Student: The target is the IS66 family insertion sequence element accessory protein TnpB, from Gammaproteobacteria.

Target sequence: MKMFLDVPQVYLHKQPVDFRKSINGLSLLVEQEMQLSPFSGALFVFCNQQRTRLKVLYWDSTGFCLWYKRLEKDKFRWPRQMPGKILSISEQQWHWLLQGVDIQKITAHQPLHYQSVG

Starting binder: GRYIIFEVPEGDIDEIINEWLELLDKDEDVLDEMIQFAYDGENTLYIAYYDKDGELIVIIFRR

Structure prediction before any mutation:
């Protein structure tokens, strides 16, 4: 997707949020609950209670942007088992999350090549 | 792509966003991963999405 060609830092909010929050509500949540700057240029990622919808809030130098993604038949595999309320993820993990992949399991299996080198 | 211009209604822009998300989320012709909103903090809200034919639709709310 061209709008995320240079993926900045990505922060996931692990607990679901009320999806009536959009630009104003989520920017306030970033500032007050995540204690991060919503103007940083990072991607702030949120899911609904059912994990069927995803919102990305970010500051473009001209204003706030909100990107919305839905899954028709499946759920996002949200990484709820990692510690903390906020999770910073890599560009590759972000890509996998968008494809519905469980990034906790993929990360655990990626070092298979690492085990055979040795 | 196509564009449509509206006057910005009064009130919280989250309310406008939520109304449009409710419509677009139910529309099976809208592509799942291509709904975006952009707000300049003053008078312009952009809504962009792709329909089933791959056409970019841009809706602009201005005051």

Tutor: All structures and outcomes here are a model's predictions, plausible but unconfirmed by experiment.

Student: What do the binder replacements E33K, M34I and I35L do in the first round?

Tutor: Binder Glu33 forms a salt bridge with target Lys69, while Met34 and Ile35 touch target Met1 and Tyr68. The variant ranks far worse, with no reliable placement on the target. Repulsion between the new lysine and Lys69 may contribute.

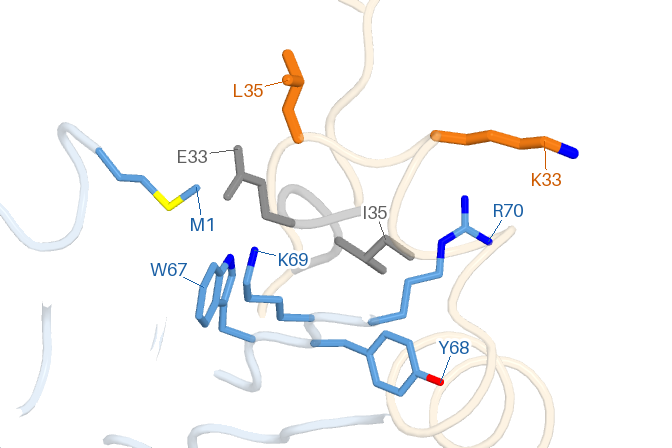
I35L and E33K overlaid on the earlier pose near target Tyr68 and Lys69, with old side chains gray, new ones orange and target residues blue. Dashes in these pictures mark polar contacts in a single prediction; the discussion ignores those that don't recur across predictions.

Student: What about I17E, V30I, D32E and Y39F?

Tutor: Binder Ile17 rests against target Ser22 and Ile23, Val30 and Asp32 bond to target Arg70, and Tyr39 pairs backbones with target Phe64. Binding is predicted to be much weaker, and no convincing complex forms. A charge may suit Ile17's packing site poorly, though that replacement isn't isolated.

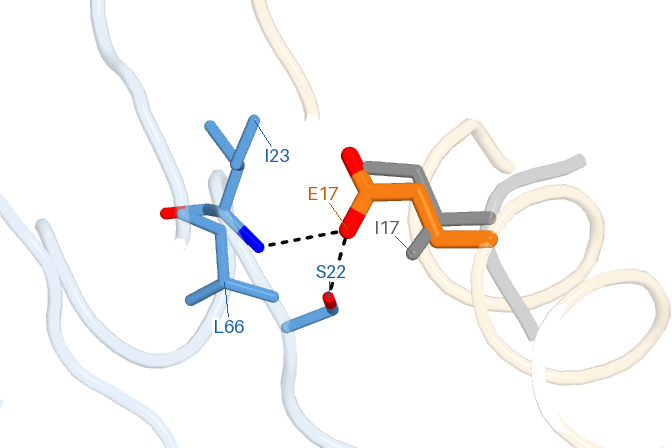
I17E beside target Ser22, Ile23 and Leu66.

Student: And D25E, K26A and E33D?

Tutor: Binder Asp25 bonds to target Arg53, Tyr68 and Arg70, Lys26 grazes Arg70, and Glu33 pairs with target Lys69. The set is predicted to be harmless but no improvement, so the start remains the working design. Glu25 keeps the Arg53 and Tyr68 bonds, while Asp33 loses its salt bridge, suggesting that bridge is dispensable.

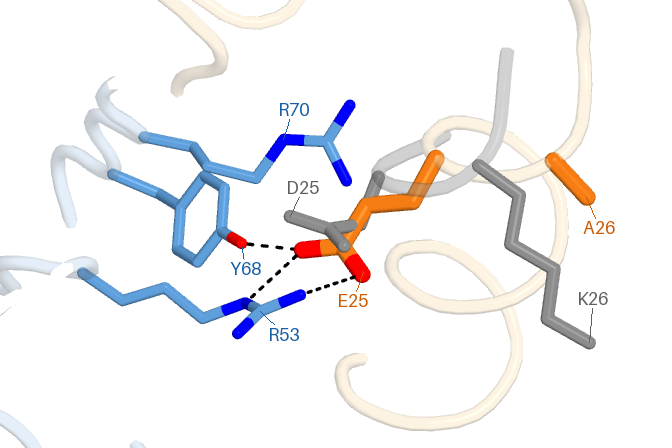
D25E and K26A near target Arg53, Tyr68 and Arg70.

Student: How do D14G, M34I, Q36F and Y39L fare?

Tutor: Binder Asp14 hydrogen-bonds to the target backbone from Ser22 to Gly25; the others contact target Met1, Tyr58 and Phe64. This round comes out far behind in the prediction, without a dependable pose. Aspartate probably caps the exposed amides at the start of that target helix, which glycine cannot do.

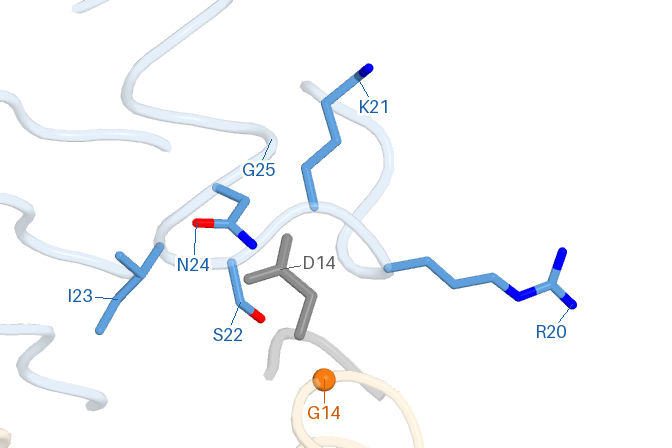
D14G overlaid on the earlier pose beside target Arg20 through Gly25.

Student: What happens with I13V, E33N and G41K?

Tutor: Binder Ile13 touches target Ile23, Glu33 contacts target Trp67 and Lys69, and Gly41 has no steady partner. The variant is predicted to bind much more tightly and becomes the working design. Asn33 hydrogen-bonds to target Arg70 and Glu72. Lys41 lies against target Trp59 and Thr62 and bonds to the backbone of Ser61 and Thr62. Val13 makes little contact, so the gain probably comes from securing both ends of the binder's pairing strand.

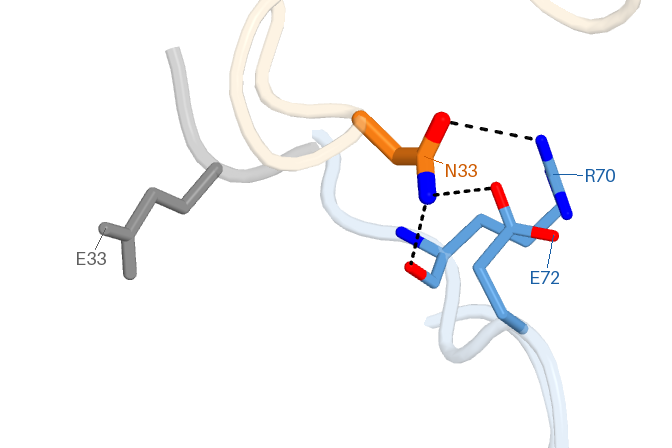
E33N near target Arg70 and Glu72, with the old binder overlaid on the new pose.

Student: From there, what about V8M, L21I, M34N and T44V?

Tutor: Binder Leu21 touches target Tyr68, and Met34 now touches target Trp67 and Lys69; Val8 and Thr44 lack steady target contacts. This ranks better, and all four replacements join the working design. Ile21 and Asn34 keep the same partners, and binder Asp25 regains packing against Tyr68, but such small shifts don't clearly explain the gain.

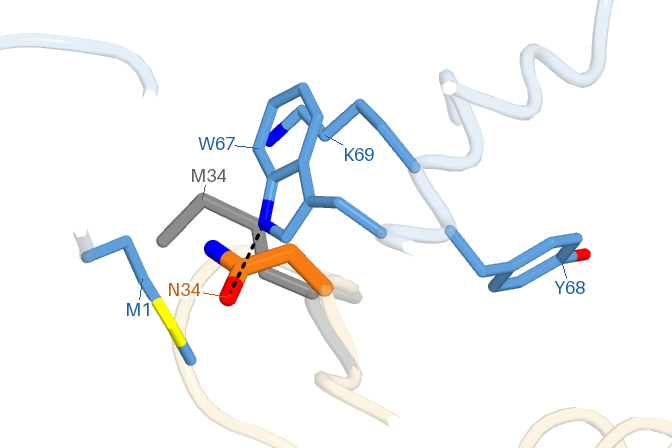
M34N beside target Trp67 and Lys69.

Student: And I17L, D32E, N34Y and K41R?

Tutor: Binder Ile17 meets the target helix, Asp32 and Asn34 contact target Lys69, and Lys41 holds the target's Thr62 loop. Together these are predicted to be very harmful. Leu17 and Tyr34 keep their partners, but Arg41 loses the loop, Glu32 loses Lys69, and binder Asn33 sheds hydrogen bonds. Both strand ends seem to loosen.

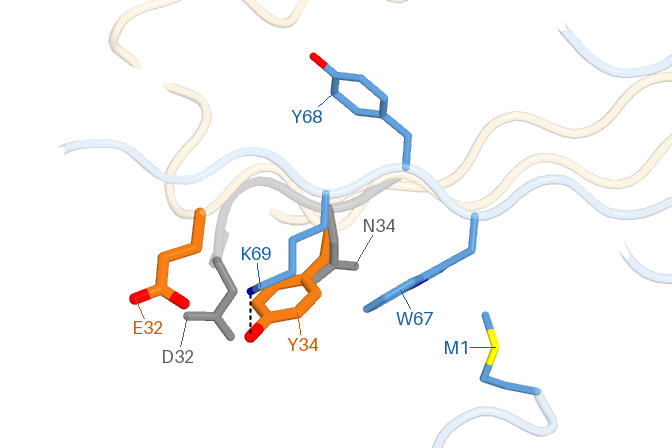
N34Y and D32E near target Trp67 and Lys69.

Student: What do I17F, I21D and D32I change?

Tutor: The original residues contact the target's helix, Tyr68 and Lys69, respectively. The variant ranks far worse. Binder Asp21 takes over the bonds to target Arg53 and Tyr68 from binder Asp25, Phe17 reaches target Lys55 and Leu66, and Ile32 loses contact. The two aspartates may be competing for one site.

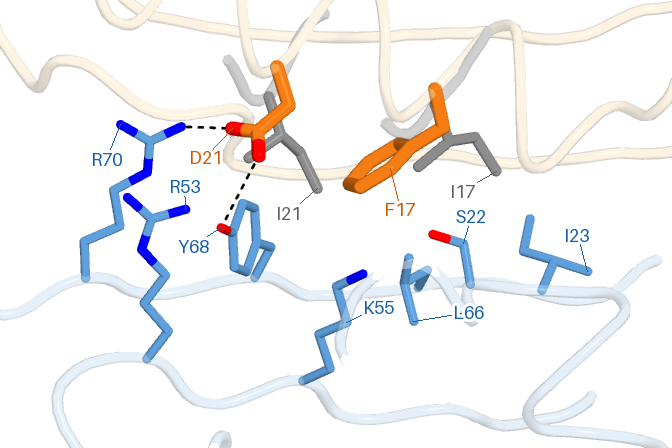
I17F and I21D among target Arg53, Lys55, Leu66 and Tyr68.

Student: How about D14Y, N18W and F37P?

Tutor: Binder Asp14 caps the target helix, Asn18 bonds to target Arg20 and Ser22, and Phe37 pairs backbones with target Leu66. Much weaker binding is predicted, with no trustworthy pose. Bulky rings probably disrupt the polar contacts, and proline lacks the amide hydrogen used in strand pairing.

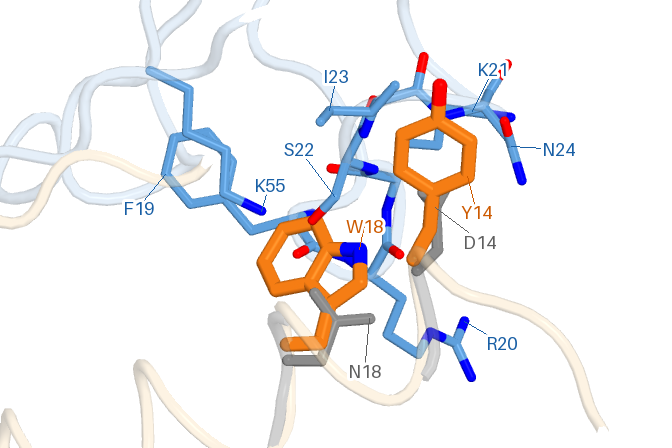
N18W and D14Y overlaid on the earlier pose near target Arg20, Ser22 and Asn24.

Student: What follows from M8V, I21L, N33E and A48R?

Tutor: Binder Ile21 touches target Tyr68, and Asn33 bonds to target Arg70 and Glu72; the other two have no steady target partners. The prediction puts this round far behind. Leu21 retains Tyr68 and Glu33 retains backbone pairing, but its charge sits close to Glu72, making repulsion a plausible contributor.

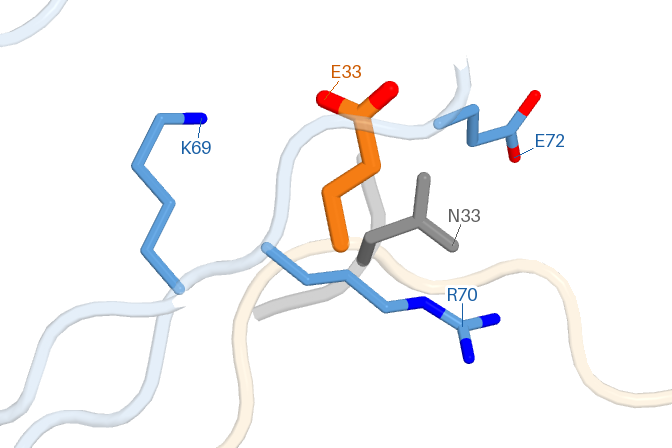
N33E beside target Lys69, Arg70 and Glu72.

Student: And D14N, I17V and E28A?

Tutor: Binder Asp14 and Ile17 hold the target helix, while Glu28 sits near the like-charged target Glu72. The variant is predicted to bind much more weakly. Asn14 bonds to less of the helix backbone, and Val17 no longer reaches target Ile23. Those losses apparently outweigh any relief from removing Glu28's charge.

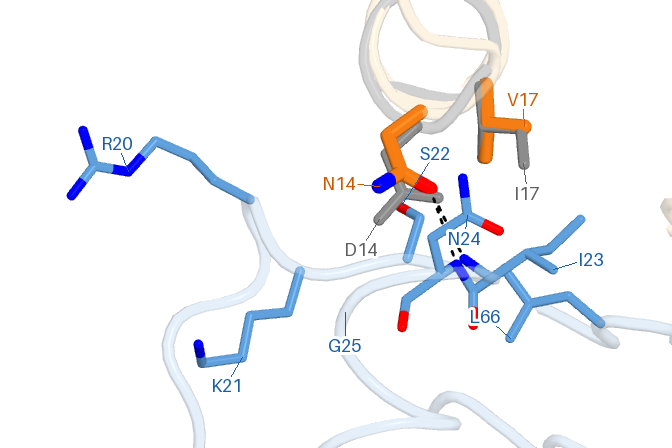
D14N and I17V near target Ser22 through Gly25.

Student: What about V13I, D32L, N33E and K41G?

Tutor: Binder Val13 grazes target Asn24, Asp32 and Asn33 bond around target Arg70, and Lys41 holds the target's Thr62 loop. This ranks worse. Ile13 gains helix packing and Leu32 pairs with Arg70, but Glu33 makes only glancing contact and Gly41 none. Undoing the fifth round's contacts is the likely cost.

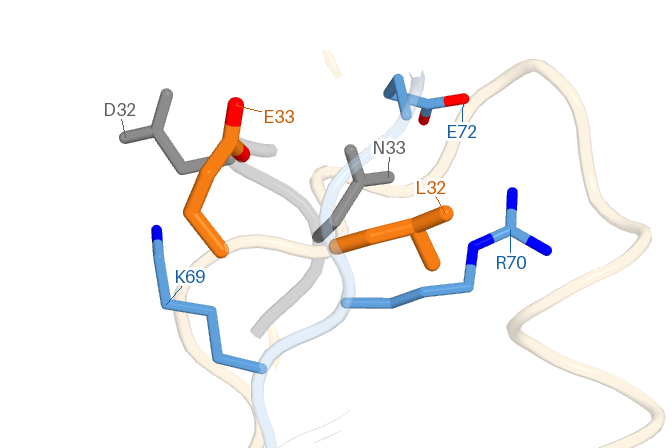
N33E and D32L near target Lys69, Arg70 and Glu72.

Student: How do I21L, N34F and Q36M do?

Tutor: Binder Ile21 touches target Tyr68, Asn34 touches target Trp67 and Lys69, and Gln36 hydrogen-bonds to target Tyr58. The set is predicted to be harmful. Phe34 adds contact with target Phe4, but Met36 loses Tyr58 and binder Asn33 loses target Glu72. Extra nonpolar contact seems not to repay the lost hydrogen bonds.

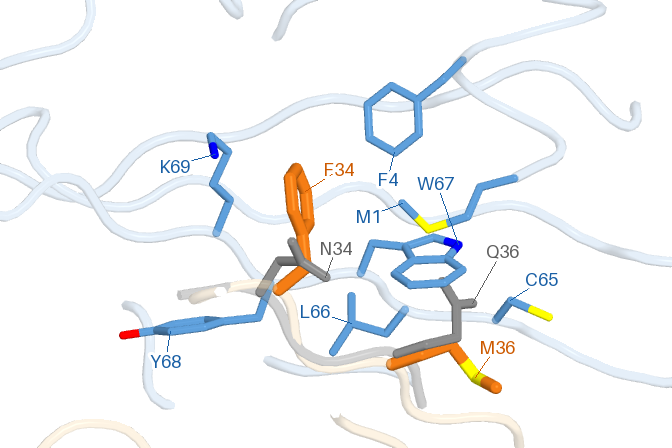
N34F and Q36M near target Phe4, Trp67 and Lys69.

Student: What happens with I17V, F37Y, A38S and D40L?

Tutor: Binder Ile17 meets the target helix and Phe37 pairs with target Leu66, while Ala38 and Asp40 only brush the target. This comes out far behind in the prediction. Ser38 now pairs with Leu66 and Leu40 with target Phe64, suggesting the strand slips by one residue. Binder Asn33 loses hydrogen bonds, and Val17 loses target Ile23.

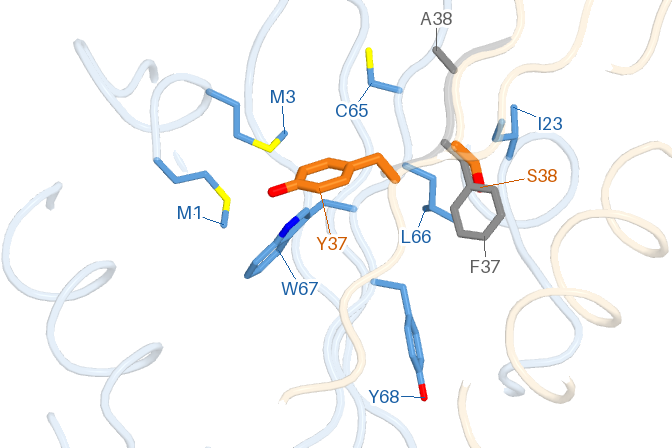
F37Y and A38S beside target Cys65, Leu66 and Trp67.

Student: And D25W, E28N, Q36M and F37S?

Tutor: Binder Asp25 forms salt bridges with target Arg53 and Arg70; the others sit by target Glu72, Tyr58 and Leu66, respectively. The variant ranks far worse. Trp25 lies against both arginines without balancing their charge, Met36 loses its hydrogen bond, and Ser37 keeps backbone pairing but loses packing. Any of these could contribute.

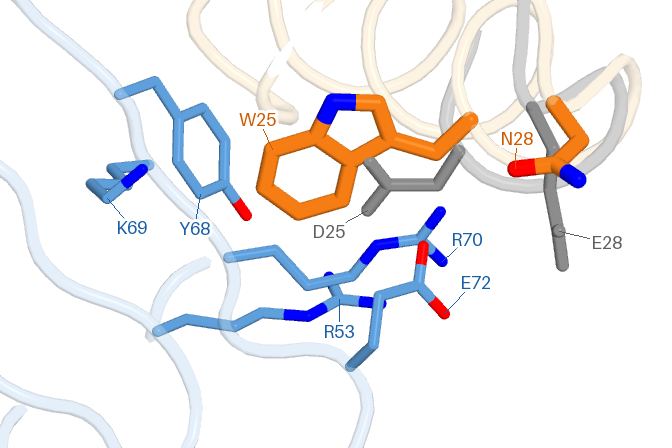
D25W and E28N near target Arg53, Arg70 and Glu72.

Student: What about D12N, I21G, D25E and K41L?

Tutor: Binder Asp12 bonds to target Asn24, Ile21 and Asp25 meet target Tyr68, and Lys41 holds the target's Thr62 loop. Predicted binding is much weaker, and no reliable pose emerges. D25E was tolerated earlier, so suspicion falls more on the others, including glycine, which removes packing and can destabilize a helix.

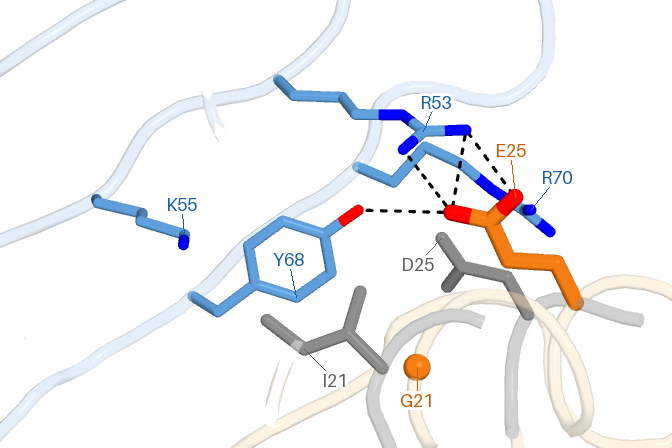
D25E and I21G near target Arg53, Tyr68 and Arg70.

Student: Which design is best overall?

Tutor: The working design from the sixth round ranks far better than the start and has a confidently predicted interface. It carries V8M, I13V, L21I, E33N, M34N, G41K and T44V.

Final binder: GRYIIFEMPEGDVDEIINEWIELLDKDEDVLDNNIQFAYDKENVLYIAYYDKDGELIVIIFRR

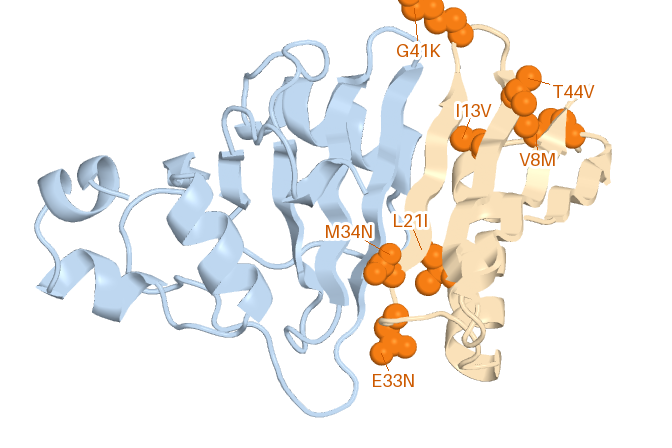
The final complex, with the target pale blue, the binder pale orange and side chains differing from the start as orange spheres.

Student: So what does this target want from a binder?

Tutor: The predictions favor a binder strand whose Ile35, Phe37 and Tyr39 pair backbones with target Tyr68, Leu66 and Phe64, with polar Gln36 reaching target Tyr58. At its ends, they favor neutral, hydrogen-bonding Asn33 by target Arg70 and Glu72, and Lys41 against target Trp59 and Thr62.

On the binder helix, they favor Asp14 to cap the target helix, polar Asn18 beside it, aliphatic side chains at 17 and 21, and an acid at 25 facing target Arg53 and Arg70.

They disfavor losing the cap, shortening Ile17, adding charge at 17, 21 or 33, replacing Lys41, and putting proline in the strand. Because replacements always come in groups, each preference remains an inference.